A surface made mostly of aliphatic side chains offers a binder plenty to bury but few directional bonds to hold it in one orientation. That was the problem posed by this largely helical site on SCY1-like protein 2 from Geodia barretti, where leucines and isoleucines lay alongside a few polar residues. All structures and binding effects described here, however believable, were computed and not measured.

Target sequence: MLDALDKHIVHDHILPLLQQIPSRAPGVLMAILGIYHAVMKNKKIGMDKVLLATRILPFVVPLSVEPTLNVAQFKQFMVVIRDMLQSVETEQLTQLEQLSQMEEQTRSGVVFPPFPH

Starting nanobody: QVQLQESGGGLVQPGGSLRLSCAASGLTGSINDMGWFRQAPGKEREFVAMISWRSGKTDYADSVKGRFTISRDNGKNTVYLQMDSLKPEDTAVYYCAAVQLYLTAAGFIKLDISWGQGTQVTVSS

This is the structural model for those sequences.
């Protein structure tokens, strides 16, 4: 099902189609959220930090405050949003820590003369 | 039952052109996207081009940008792939795909993807 689909098609064609659905009925909003969460968890497809931060979260966060959601639905939106934010945070921290280690290795590999006296 | 009929494949020399067609019938709702994939012997199926039905926005694999053009006929549920400046590496079976996304009466989102049987394109001296 999702596993049979090309990652490019899912990210660049299928996910944007979900944003074009004209209904904002609570059941539709929960279905959209569920599909995003399933794609994020799919081992072959997934969602990287850039997709989540620049395309998915900016769409989902405003939906979480739709007045037609009940309490249980809002709580579920927030569970998924926090999971998405955690994924972005983890990936971004990993990348920044790797860059910091590369900078330290570069400084350590360059020999500077001692301070002049 | 959605049926996709490809046509236009064949044998062509390097630098040549072909035009593929794919007509969709038996649709249960509106097409959202239609496009083309290809599979060379011993390789995985890969994306070639896709067009959004509503907006007309096109998308291409990097390997075909500037050489291939996807277009549609709104009145016939038909998509075309104009392939120019063909190279031996374009040799493959080309598959048409159609994507439908809609809401059911119960409020579920349904995604239907249909595939054609493929048409052979061979680029050889």
């Amino acid at each position: 099902m999702l596993d049979a689909l090309d990652k490019h098609i899912v990210h660049d064609h299928i996910l944007p189609l979900l944003q074009q659905i004209p209904s904002r009925a609570p059941g539709v909003l929960m279905a959209i959220l569920g599909i995003y969460h399933a794609v994020m968890k799919n081992k072959k497809i997934g969602m990287d930090k850039v997709l989540l931060a620049t395309r998915i979260l900016p769409f989902v966060v405003p939906l979480s405050v739709e007045p037609t959601l009940n309490v249980a639905q809002f709580k579920q939106f927030m569970v998924v949003i926090r999971d998405m934010l955690q994924s972005v945070e983890t990936e971004q921290l990993t990348q920044l820590e790797q860059l910091s280690q590369m900078e330290e290795q570069t400084r350590s590999g360059v020999v500077f003369p001692p301070f002049p006296h | 039952q959605v049926q996709l009929q490809e046509s236009g494949g064949g044998l062509v020399q390097p630098g040549g052109s072909l035009r593929l067609s794919c007509a969709a019938s038996g649709l249960t709702g509106s097409i959202n996207d239609m496009g083309w994939f290809r599979q060379a012997p011993g390789k995985e199926r890969e994306f070639v081009a896709m067009i959004s039905w509503r907006s007309g926005k096109t998308d291409y694999a990097d390997s075909v940008k500037g050489r291939f053009t996807i277009s549609r006929d709104n009145g016939k549920n038909t998509v075309y792939l104009q392939m120019d400046s063909l190279k031996p590496e374009d040799t493959a079976v080309y598959y048409c795909a159609a994507v439908q996304l809609y809401l059911t009466a119960a409020g579920f989102i349904k995604l239907d993807i249909s595939w054609g049987q493929g048409t052979q394109v061979t680029v050889s001296s």

Residues were numbered sequentially along each chain, without an antibody numbering scheme. Mutations always refer to the binder. The starting nanobody, which could not be placed reliably on the target, served as the running best.

The first variant, p.Leu101Phe + p.Leu103Ile + p.Ile109Pro, was a poorer predicted binder. These CDR3 mutations added an aromatic ring, moved a branch point and constrained the backbone. Neither parent nor variant had a dependable binding mode, so contacts could not explain the drop.

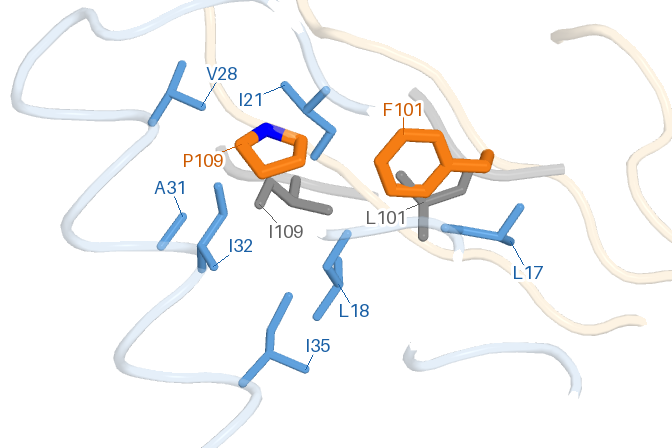
Binder p.Ile109Pro and p.Leu101Phe near target Leu17, Leu18, Ile21, Val28, Ala31, Ile32 and Ile35, with old side chains gray, new ones orange and target residues blue. These views use one predicted model apiece and draw its polar contacts as dashes; a bond that most other predictions lack is treated as absent in the text.

With p.Asp33Ser + p.Leu103Glu + p.Leu111Met, computed binding went down. CDR1 lost a negative charge while CDR3 gained one in place of a leucine. Placement stayed uncertain, and no single mutation could be blamed.

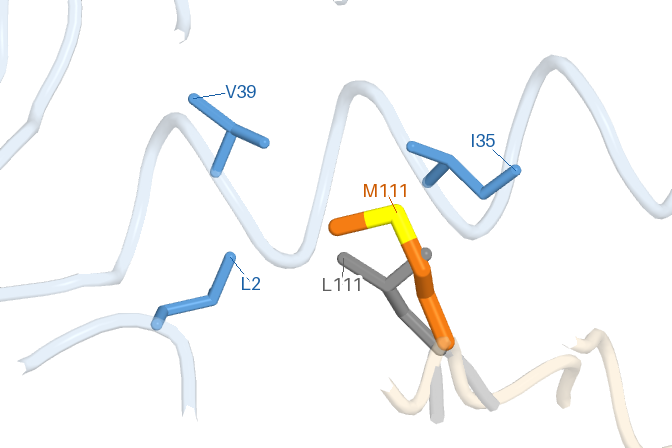
Binder p.Leu111Met near target Leu2, Ile35 and Val39, with the old binder overlaid on the new pose.

The pair p.Asp33Tyr + p.Asp59Tyr was inferior by the score. Large aromatic side chains replaced short acids in CDR1 and CDR2, but the extra surface brought no well-defined complex.

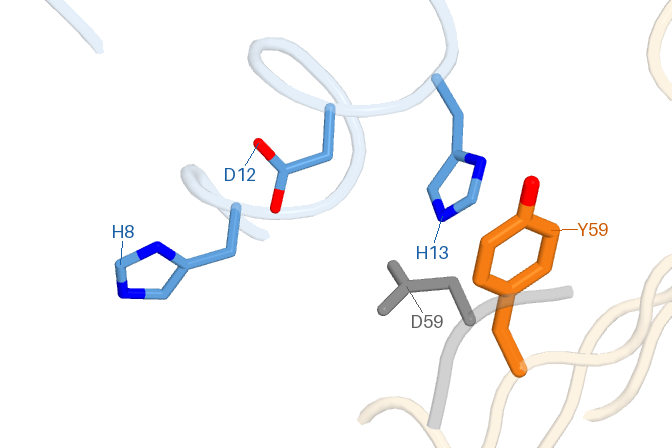
Binder p.Asp59Tyr beside target His8, Asp12 and His13.

For p.Leu103Phe + p.Leu111Gly, the modelled interaction got weaker. One CDR3 side chain grew and another vanished, again leaving no trustworthy contacts to interpret.

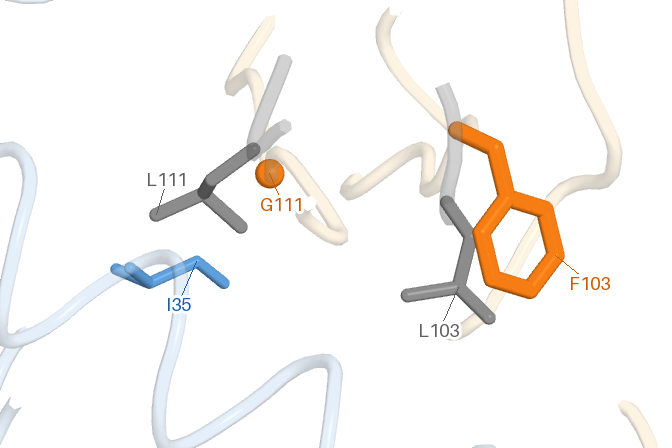
Binder p.Leu103Phe and p.Leu111Gly with target Ile35, the old binder overlaid on the new pose.

On its own, p.Met50Leu was predicted to be damaging. It made a flexible CDR2 side chain shorter and branched, and the nanobody's position remained unresolved.

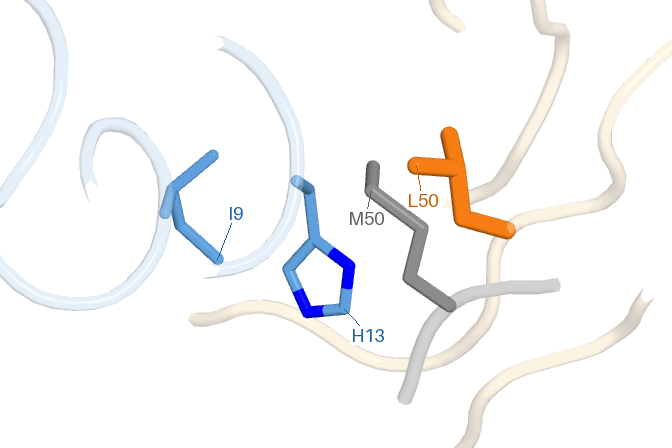
Binder p.Met50Leu near target Ile9 and His13.

Computed binding went up with p.Gln100Arg, which became the running best. The nanobody now had a credible placement, yet Arg100 in CDR3 made no lasting contact with the target. The arginine may have acted indirectly, through loop shape or overall charge.

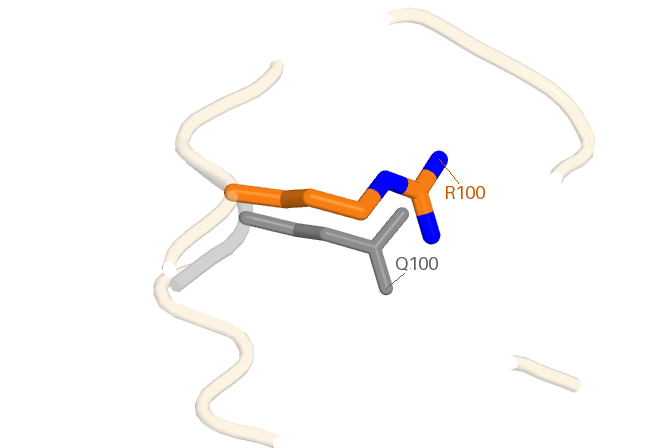
Binder p.Gln100Arg, with no target residue near enough to draw.

Built on that design, p.Arg54Tyr + p.Asp59Ser was a poorer predicted binder. In CDR2, Arg54 had only grazed target Gln20, whereas Asp59 had hydrogen-bonded to target His8 and His13, despite lying near the like charge of target Asp12. The variant had no reliable placement. Losing the carboxylate's hydrogen bonds plausibly outweighed any relief from repulsion, although the tyrosine could also have contributed.

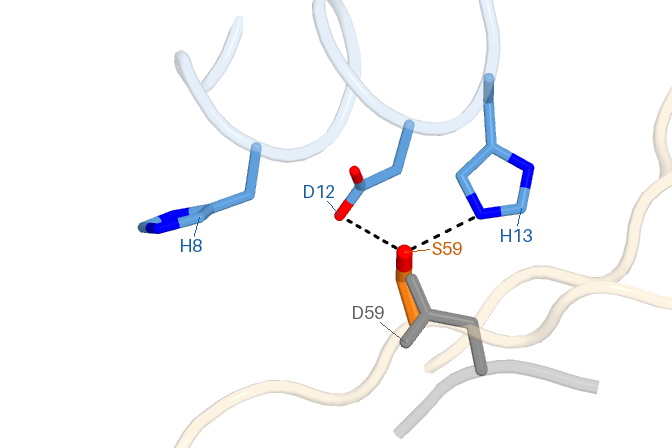
Binder p.Asp59Ser with target His8, Asp12 and His13.

The modelled interaction got much weaker with p.Asp33Asn + p.Ser52Val + p.Leu101Lys. Binder Asp33 had hydrogen-bonded to target His13, Ser52 had made no persistent contact, and Leu101 had nestled against target Leu17, Leu18 and Ile21. The defined binding mode disappeared. Burying a charge among aliphatic groups is costly, which made Lys101 the leading suspect, though it was not tested alone.

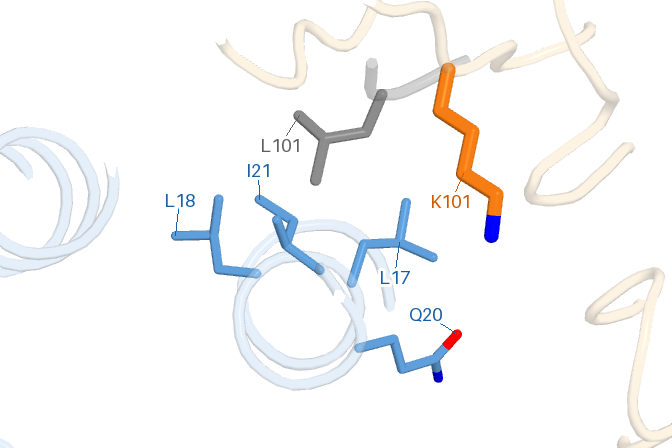
Binder p.Leu101Lys near target Leu17, Leu18, Gln20 and Ile21, with the variant overlaid on the earlier design's pose.

The combination p.Asp33Lys + p.Phe108Gly was predicted to be advantageous and took over as the running best. Like the aspartate, Lys33 hydrogen-bonded to target His13, but it also lay against that histidine and target Leu17, as lysine's long hydrocarbon stem allows. In CDR3, Phe108 had lacked a stable contact, while Gly108 brushed target Gly27 and Val28.

Elsewhere, binder Val99 now met target Ile14, binder Leu103 met target Ser23, and binder Gly107 formed a backbone-to-backbone hydrogen bond with target Val28. Glycine may have let the loop settle closer, but the two mutations' contributions could not be separated.

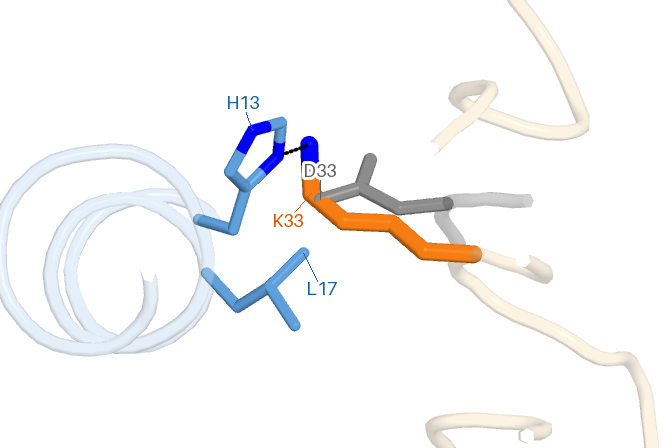
Binder p.Asp33Lys with target His13 and Leu17.

Next, p.Lys57Ser + p.Arg100Gln proved inferior by the score. Neither position, in CDR2 and CDR3 respectively, engaged the target steadily before or after, so contacts offered no explanation. The result was consistent with an indirect benefit from Arg100, although two positive charges were removed together.

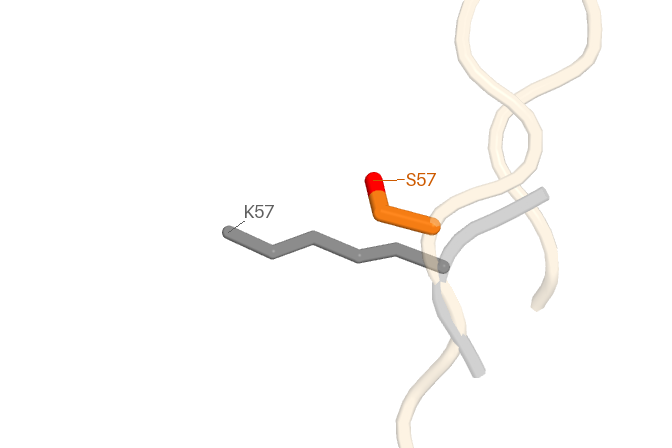
Binder p.Lys57Ser, with no target residue within drawing range.

Computed binding went down sharply for p.Lys33Ser + p.Leu103Arg. Binder Lys33 had engaged target His13 and Leu17, and Leu103 had rested on target Ser23 and Val28. The variant could no longer be positioned with confidence. Serine was probably too short to replace lysine, and arginine may have been ill-suited to a spot beside valine; either could have driven the loss.

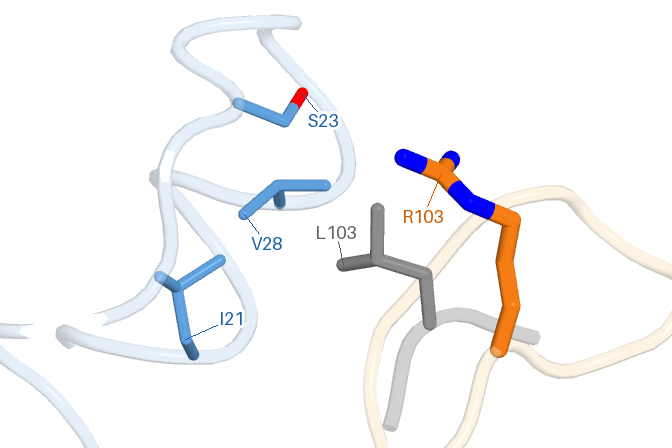
Binder p.Leu103Arg near target Ile21, Ser23 and Val28.

Tried on the current running best, p.Met50Leu made the modelled interaction weaker. Leucine sat against target His13 just as methionine had. However, binder Lys33 lost its hydrogen bond to that histidine, Leu101 lost contact with target Leu18, and Leu103 with target Ser23. A conservative swap had apparently shifted the fit well beyond its own position.

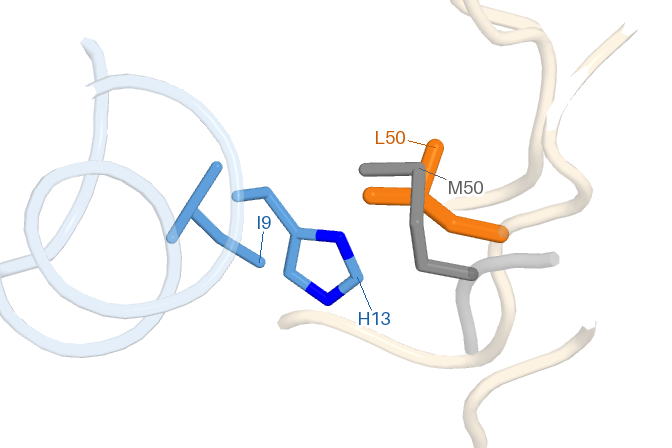
Binder p.Met50Leu beside target Ile9 and His13.

The CDR3 mutation p.Ile109Met was predicted to be tolerated, with essentially no change, and was not carried forward. Isoleucine had contacted target Ile21, Val28, Ala31, Ile32 and Ile35; methionine kept all but Ile35. Binder Glu44 gained a salt bridge to target Lys44, while binder Leu101 lost target Leu18. Gains and losses seemed to cancel, and this nonpolar patch accepted either hydrophobic shape.

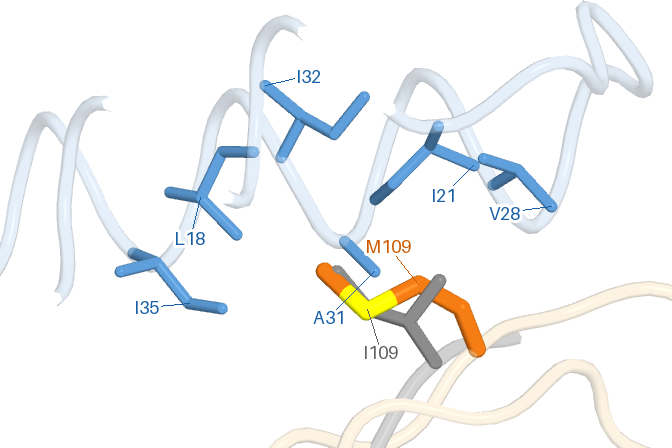
Binder p.Ile109Met among target Leu18, Ile21, Val28, Ala31, Ile32 and Ile35.

Together, p.Met50Leu + p.Val99Ile + p.Ile109Met gave a far better predicted binder, which became the running best. Leu50 still touched target His13, and Ile99, one carbon larger than valine, still touched target Ile14. Met109 held on to target Ile21, Val28 and Ala31, giving up Ile32 and Ile35 but reaching Leu18.

These modest contact changes did not account for so large a gain. Singly, Leu50 had been unfavorable and Met109 neutral, which pointed to Ile99 or to the side chains fitting better in combination. Since p.Val99Ile was never tried alone, the question stayed open.

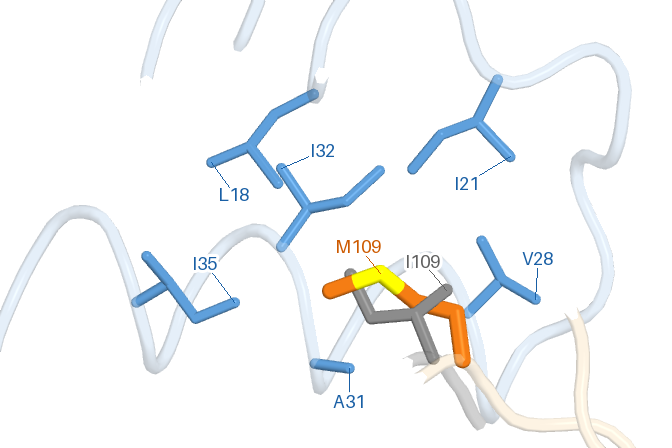
Binder p.Ile109Met with target Leu18, Ile21, Val28, Ala31, Ile32 and Ile35.

The set p.Leu50Thr + p.Gly107Glu + p.Ile113Leu was predicted to be severely damaging. Binder Leu50 had leaned on target His13, Gly107 had bonded to the backbone of target Val28, and Ile113 in CDR3 had covered target Met1 and Leu5. No convincing placement survived. Glutamate may have disfavored a loop conformation open to glycine, while threonine offered less nonpolar surface, but none of the mutations was isolated.

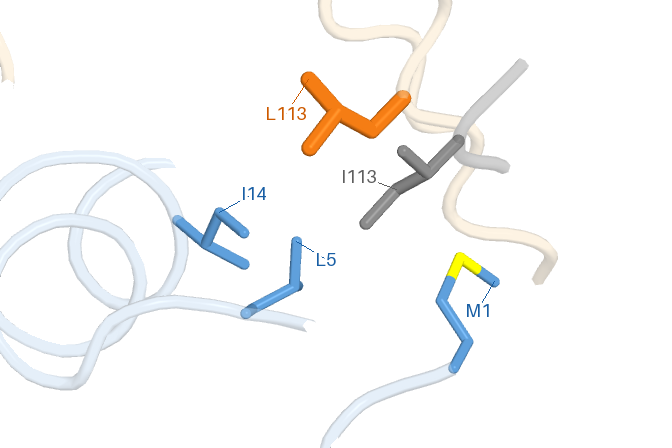
Binder p.Ile113Leu near target Met1, Leu5 and Ile14.

The best design overall carried p.Asp33Lys + p.Met50Leu + p.Val99Ile + p.Gln100Arg + p.Phe108Gly + p.Ile109Met. It was far superior to the start by the score, although confidence in its modelled interface was only moderate.

Final nanobody: QVQLQESGGGLVQPGGSLRLSCAASGLTGSINKMGWFRQAPGKEREFVALISWRSGKTDYADSVKGRFTISRDNGKNTVYLQMDSLKPEDTAVYYCAAIRLYLTAAGGMKLDISWGQGTQVTVSS

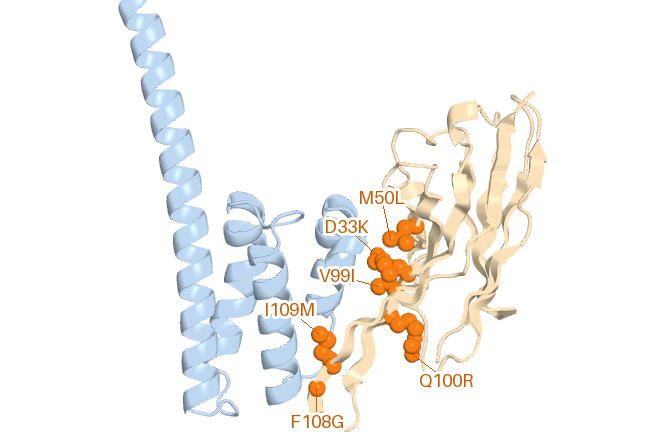
The whole final complex, with the target pale blue, the binder pale orange and side chains that differ from the start as orange spheres.

Above all, the predictions favored a hydrophobic CDR3 spread across the target's aliphatic surface. Binder Leu101 and Met109 shared the patch around target Leu18 and Ile21, Leu103 covered Ser23 and Val28, and Ile99, Leu111 and Ile113 between them covered Ile14, Met1 and Leu5. Framework aromatics extended this face, with binder Phe37, Phe47 and Trp115 lying along target Leu5, His8 and Ile9.

The favored polar anchors were an aspartate at binder position 59 for target His8 and His13, a lysine at 33 that both bonded to and lay against His13, and a glycine at 107 pairing with the backbone of target Val28. The best model also had a hydrophobic residue at 50, glycine at 108 and arginine at 100, the last without a steady target contact.

The predictions argued against charges at binder positions 101 and 103, replacing Asp59, shortening Lys33 and adding a side chain at 107, though each warning came from combined mutations. They also cautioned against discarding a conservative hydrophobic swap on its solo result, because its computed value could depend on the mutations around it.